User: The target is calexcitin, from Lophotrochozoa: MAAHQLSDFQRNKILRVFNTFYDCNHDGVIEWDDFELAIKKICNLHSWPTDGKKHNEARATLKLIWDGLRKYADENEDEQVTKEEWLKMWAECVKSVEKGESLPEWLTKYMNFMFDVNDTSGDNIIDKHEYSTVYMSYGIPKSDCDAAFDTLSDGGKTMVTREIFARLWTEYFVSNDRGAKGNHLFGTLKL
The starting minibinder is: QLSPRQREIVERVLSALEKAPEDSLVTFVIRVGGKLYISATTKKDAGNSEEFAREIAAEALRAQ

Predicted complex (target, then binder):
Amino acid sequence: MAAHQLSDFQRNKILRVFNTFYDCNHDGVIEWDDFELAIKKICNLHSWPTDGKKHNEARATLKLIWDGLRKYADENEDEQVTKEEWLKMWAECVKSVEKGESLPEWLTKYMNFMFDVNDTSGDNIIDKHEYSTVYMSYGIPKSDCDAAFDTLSDGGKTMVTREIFARLWTEYFVSNDRGAKGNHLFGTLKL
Amino acid sequence: QLSPRQREIVERVLSALEKAPEDSLVTFVIRVGGKLYISATTKKDAGNSEEFAREIAAEALRAQ
């Protein structure tokens, strides 16, 4: 059935995001508290004041992401999303996209949110310093961040704009090609 | 003038642009052979939707 549409490589990439960015206490679930921690981290990285416009926008976006994920995955309404529910959501998204459907709006908001987190200067271009600062804060080694950015930017020849980031972001989640540049969007992938 | 495959891609791109909110990015994933062609735009950057969709179809098929 649909359970095998993700390869082991795709599964491992999608689980890496779960484990690295959301499940901070490693209990195998995502809760709204994980999103509250993300909001605090992001606001600190950007020096956004509490209850300011940027803080409120980040919170609203993360709430839409959480509501979308929870509606799909949290059938017992305990406000927890497991690794298996996370994988199922992404497997359905990958299947839909490969059949020619667009990404859902809430996933597009997620991609834009991640770009904004990286783009500390707000100039709509992510540079190496901005990129490395964000991913080092999640425990990814500087060497992996620097190497990844060199791959993503073609050694500095390609500016990482929102459109380029959107392509790389989509490639990370949907591609089964071990050679895809997007595999390194969240630091050099060591799968 | 359009091949069946080009027409399929054009229709998918047009549909995605029509459904998208005005200011959001729209991502296109097109499988050609064993590889994925991936592109992204806003409605503003796409300009004329038909011309954009034809360009995407041509580019996706050339990328193989």

Advisor: Every structure and binding outcome here comes from a computer prediction, not a measurement.

User: What do the binder replacements L36H and T41V do?

Advisor: This mutant comes out ahead in the prediction and becomes the incumbent. On the binder's second strand, Leu36 rests against target Val174; His36 keeps that contact and adds packing and a hydrogen bond with target Glu98. Val41 only grazes target Glu163. Elsewhere, binder Lys35 gains a salt bridge to target Asp177, and binder Thr42 a hydrogen bond to Glu163. Histidine looks useful, but the replacements share the credit.

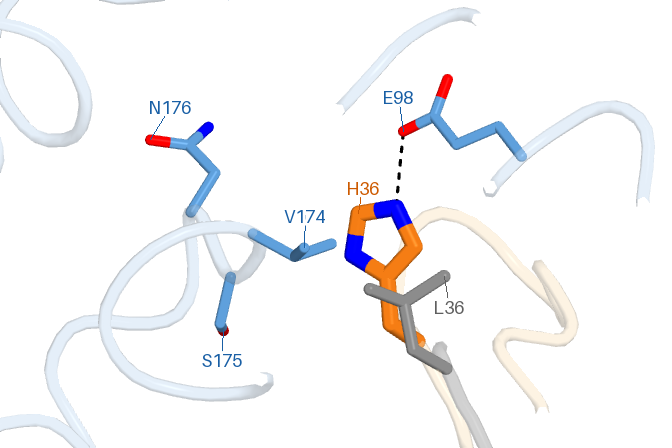
L36H beside target Glu98 and Val174, with the old side chain gray, the new one orange and target residues blue. The close-ups each come from a single predicted structure, whose polar contacts are dashed; some don't hold up in repeat predictions, and the text doesn't count them.

User: What about I38E with V41T?

Advisor: The pair is predicted to weaken binding greatly, leaving no reliable pose. Binder Ile38 lies against Arg167, Thr170 and Glu171 on a target helix. Glutamate there may sacrifice hydrophobic packing and repel Glu171, while Thr41 merely restores the starting residue.

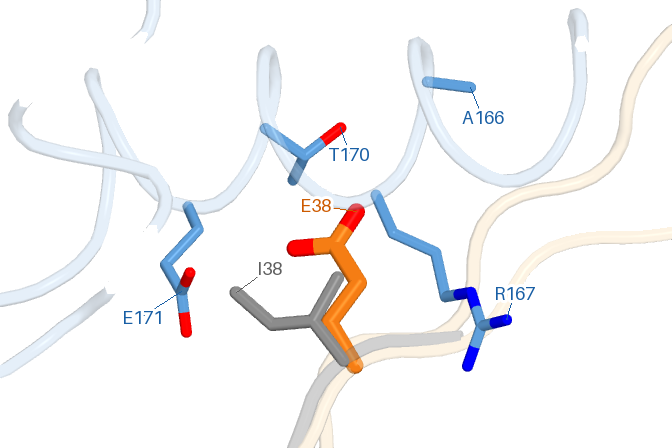
I38E overlaid on the earlier pose, near target Arg167, Thr170 and Glu171.

User: And L25V with V29E?

Advisor: This mutant underperforms badly in silico, and its placement is uncertain. In the incumbent's first strand, Leu25 contacts target Met111, Glu163 and Ala166, and Val29 contacts target Val97. A shorter residue 25 could lose reach, and Glu29 would put charge against a hydrophobic partner. Either could be responsible.

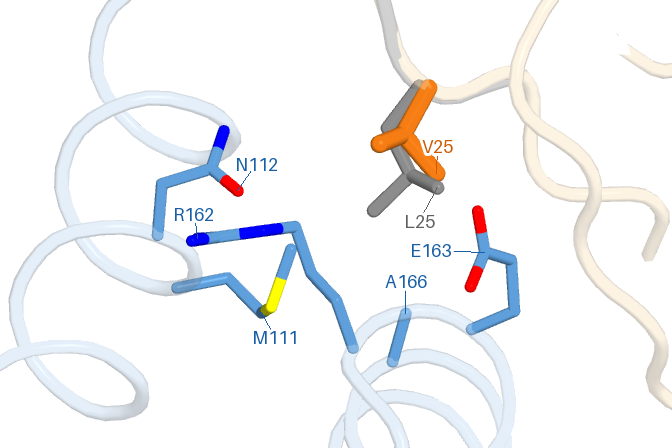
L25V overlaid on the earlier pose, near target Met111, Glu163 and Ala166.

User: How do R12T and V29M fare?

Advisor: They give a poorer predicted binder. Arg12, in the binder's first helix, hydrogen-bonds to the backbone of target Glu98, whereas Thr12 finds no lasting partner. Met29 touches Glu98 as well as Val97, but the pose shifts. Binder Leu25 trades target Met111 and Ala166 for backbone hydrogen bonds with target Leu103 and Thr108, the Lys35 salt bridge disappears, and binder Asp23 approaches the like-charged target Glu105.

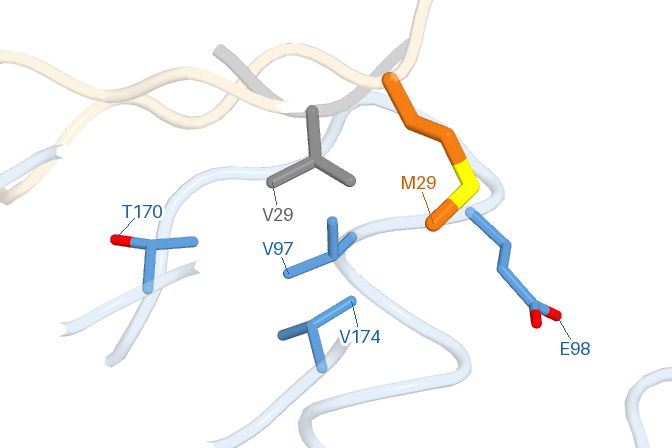
V29M beside target Val97 and Glu98.

User: What happens with A40L?

Advisor: It falls far behind in the prediction, with no dependable binding arrangement. Binder Ala40, on the second strand, lightly touches target Glu163, Ala166 and Arg167. There is probably too little room against that helix for leucine.

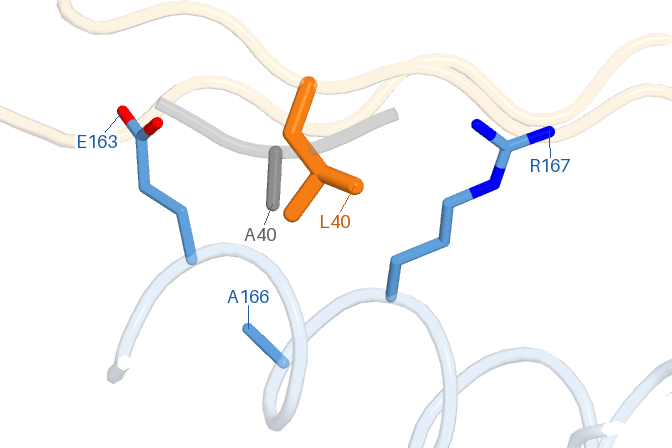
A40L beside target Glu163, Ala166 and Arg167.

User: What about R12Y plus L25Y?

Advisor: Predicted binding is much weaker, and no clear pose emerges. Binder Tyr12 may forfeit arginine's hydrogen bond to the target backbone, while Tyr25 brings a bulky ring to leucine's place beside target Met111. This pair cannot separate their effects.

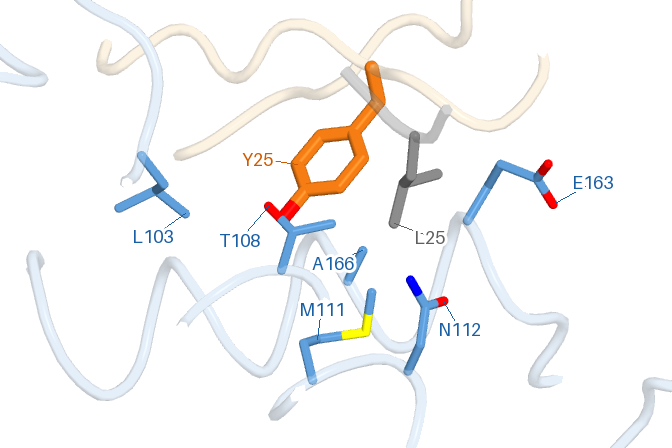
L25Y overlaid on the earlier pose, near target Met111, Glu163 and Ala166.

User: And L25V combined with I38E?

Advisor: The combination is a far poorer predicted binder, without a trustworthy pose. It shortens the binder side chain facing target Met111 and adds an acid near target Glu171, plausibly disturbing the packing of both strands.

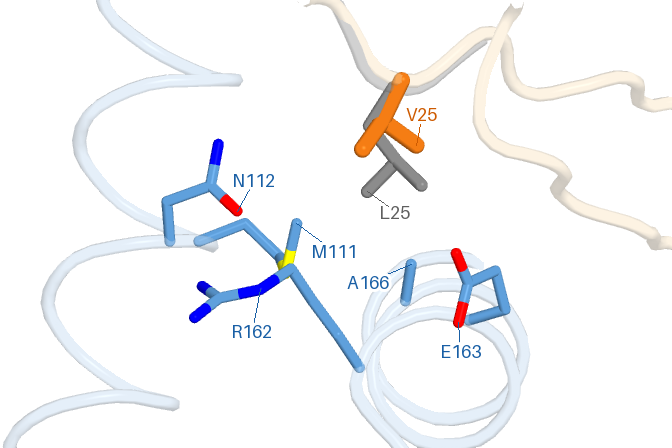
L25V overlaid on the earlier pose, with target Met111, Arg162 and Ala166.

User: How about L25Q with I38A?

Advisor: In silico, this mutant underperforms by a wide margin and finds no convincing placement. Binder Gln25 is polar where leucine offers a hydrophobic surface, and Ala38 removes most of the side chain lying against target Thr170. Lost packing is a reasonable explanation, though neither replacement is isolated.

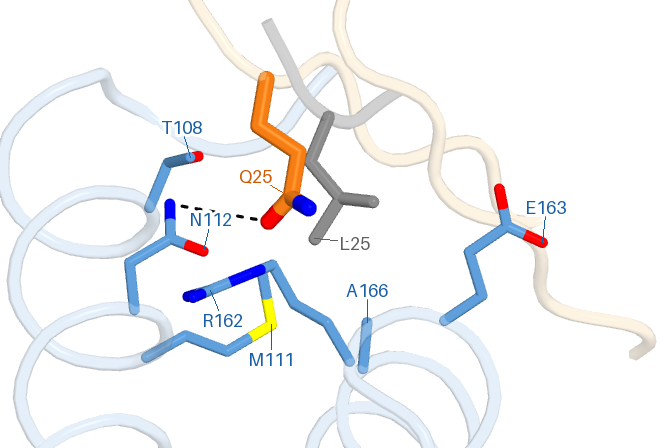
L25Q beside target Met111, Glu163 and Ala166.

User: What does L25Y do alone?

Advisor: It is predicted to be very harmful, leaving the pose unresolved. This replacement is therefore enough to explain the earlier result with R12Y. The site by target Met111 and Ala166 seems to accommodate the binder's leucine better than a rigid aromatic ring.

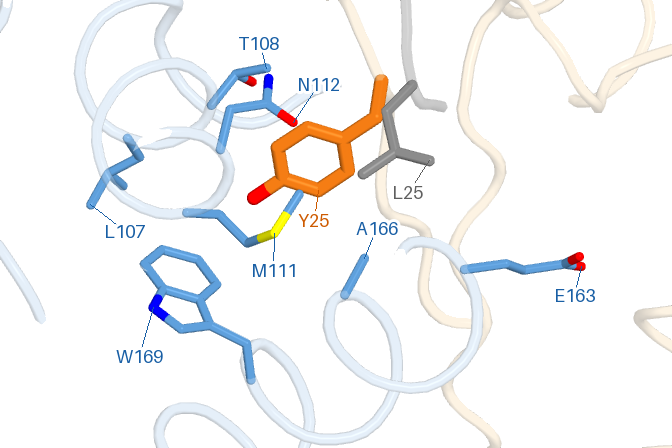
L25Y beside target Thr108, Met111 and Ala166.

User: And S39V?

Advisor: The mutant comes out far behind in the prediction, with no credible docking position. Binder Ser39 only brushes target Arg167, so the contacts hardly explain such a large effect. A branched, nonpolar side chain may suit this spot poorly.

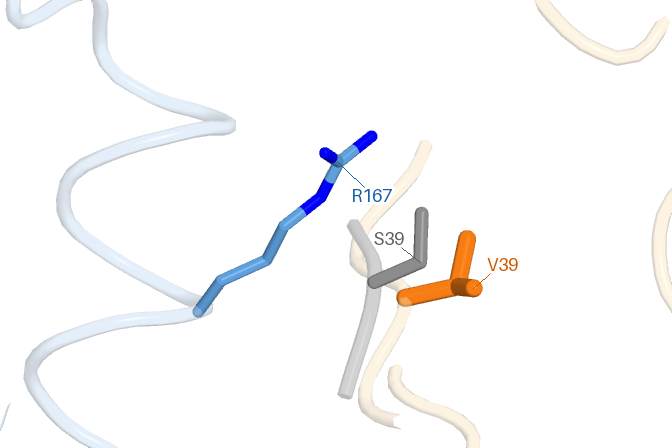
S39V beside target Arg167.

User: What about R12Q?

Advisor: It is predicted to be harmless but no improvement, so Arg12 stays. Binder Gln12 rests on target Gly100 instead of hydrogen-bonding to the Glu98 backbone, and binder His36 loses its packing against Glu98. Arginine's hydrogen bond thus appears dispensable.

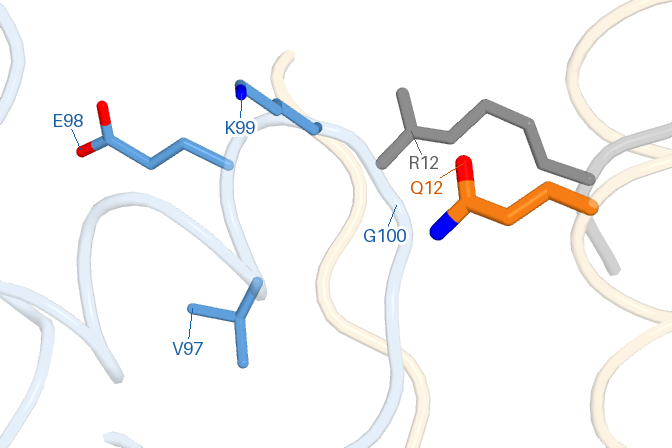
R12Q beside target Glu98, Lys99 and Gly100.

User: How does A16Q do?

Advisor: It outperforms the incumbent in silico and takes its place. Ala16, in the binder's first helix, has no persistent target contact, while Gln16 just reaches target Gly100, Glu101 and Ser102. A longer polar side chain may complement this stretch, although such light contacts only partly explain the gain.

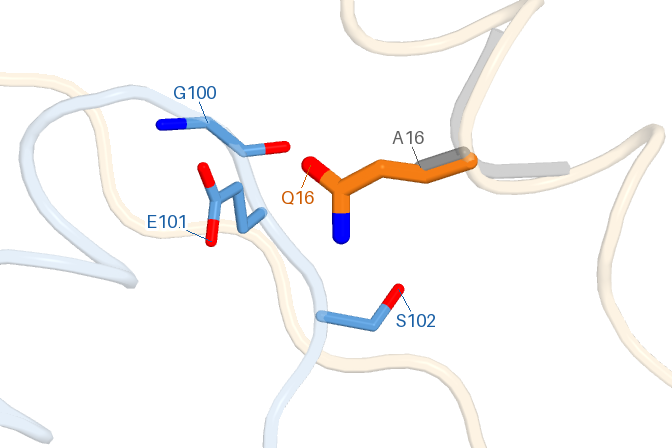
A16Q beside target Gly100, Glu101 and Ser102.

User: And Q16V?

Advisor: That replacement is predicted to weaken binding. Binder Val16 still skims target Gly100 and Ser102 but no longer reaches Glu101. With alanine also trailing glutamine, length or polarity seems to matter here.

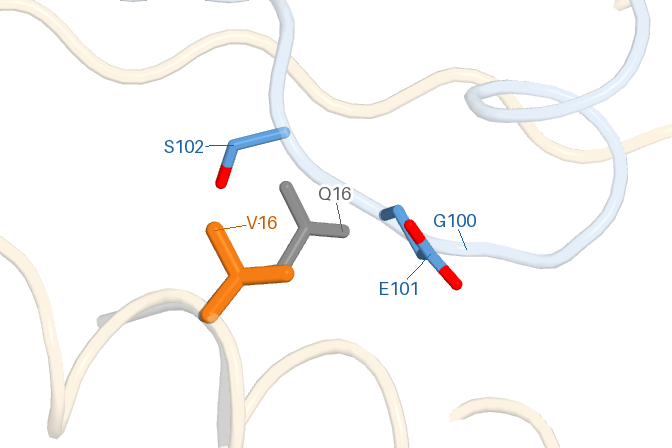
Q16V beside target Gly100, Glu101 and Ser102.

User: What about R12Y on its own?

Advisor: It comes out behind in the prediction. In this incumbent, Arg12 hydrogen-bonds to the target Glu98 backbone and leans on target Lys99. Tyr12 exchanges both for contact with target Gly100, whose backbone gains a hydrogen bond from binder Gln16. Since glutamine at 12 also gives up the Glu98 bond, without penalty, the ring's bulk or rigidity may be the problem.

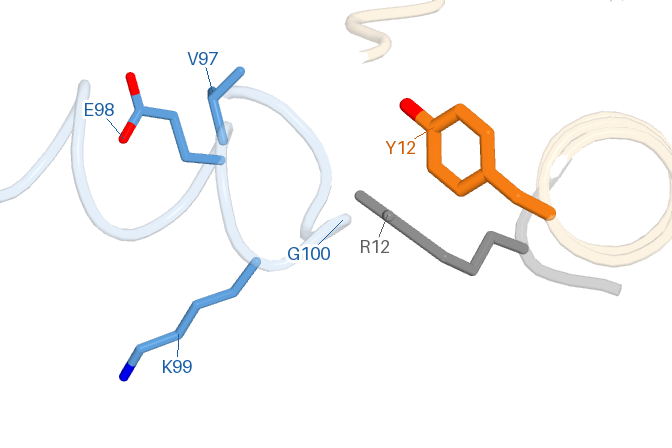
R12Y beside target Glu98, Lys99 and Gly100.

User: What do S39N and T42Y do together?

Advisor: They make a better predicted binder, which becomes the incumbent. Binder Asn39 hydrogen-bonds to target Arg167, which serine only brushes, and the backbone of binder Ala40 also bonds to that arginine. Tyr42 replaces threonine's hydrogen bond to target Glu163 with packing. Carbonyl oxygens suit arginine's hydrogen-bond donors, but the gain cannot be assigned to either replacement alone.

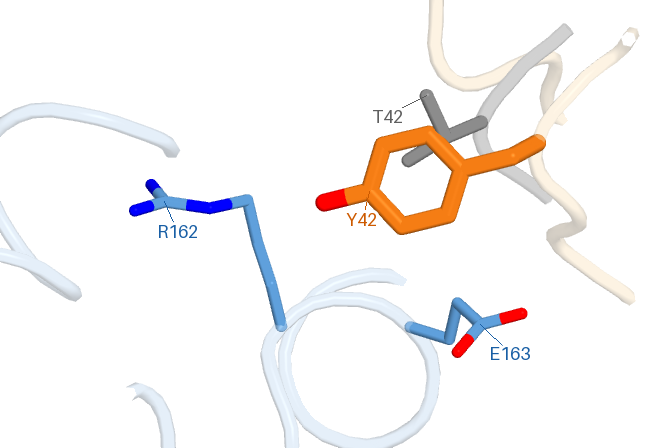
T42Y beside target Arg162 and Glu163.

User: And I38L with N39Q?

Advisor: This mutant underperforms in silico. Binder Leu38 keeps target Thr170 and Glu171 but loses isoleucine's packing on Arg167. Gln39 still hydrogen-bonds to Arg167, whereas the Ala40 backbone no longer does. Ala40 now meets target Glu163 and Tyr42 bonds to target Arg162, apparently without making up for the looser hold on Arg167.

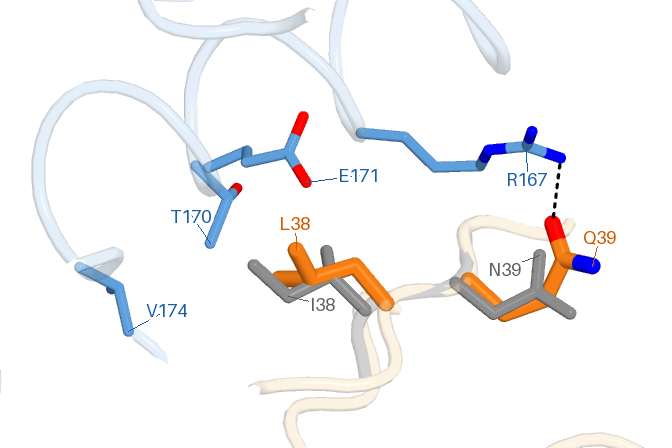
I38L and N39Q beside target Arg167, Thr170 and Glu171.

User: Which design is best overall?

Advisor: The mutant carrying A16Q, L36H, S39N, T41V and T42Y is a far better predicted binder than the start, with a confidently modelled interface.

Its sequence is: QLSPRQREIVERVLSQLEKAPEDSLVTFVIRVGGKHYINAVYKKDAGNSEEFAREIAAEALRAQ

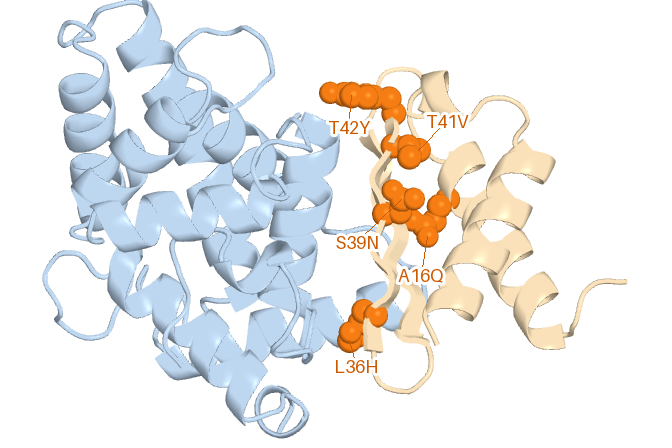
The whole final complex, with the target pale blue, the binder pale orange and side chains differing from the start as orange spheres.

User: What does this target want from a binder?

Advisor: The predictions favor moderately sized side chains packed along two strands: binder Leu25 against target Glu163, Thr27 against Thr170, Val29 against Val97, and Ile38 across Arg167, Thr170 and Glu171. Position 40 does better as a small alanine, whose backbone bonds to Arg167.

Around this core, they favor polar partners: binder His36 for target Glu98, Lys35 for Asp177 and Asn39 for Arg167, with Tyr42 resting on Glu163. The evidence for these comes from paired replacements. On the binder's helix, glutamine is preferred at 16, and arginine or glutamine suits 12.

They disfavor tyrosine at 12 or 25, valine at 16 or 39, and leucine at 40. Acids at 29 or 38, and shorter or polar residues at 25, also look risky, though they appear only in combinations.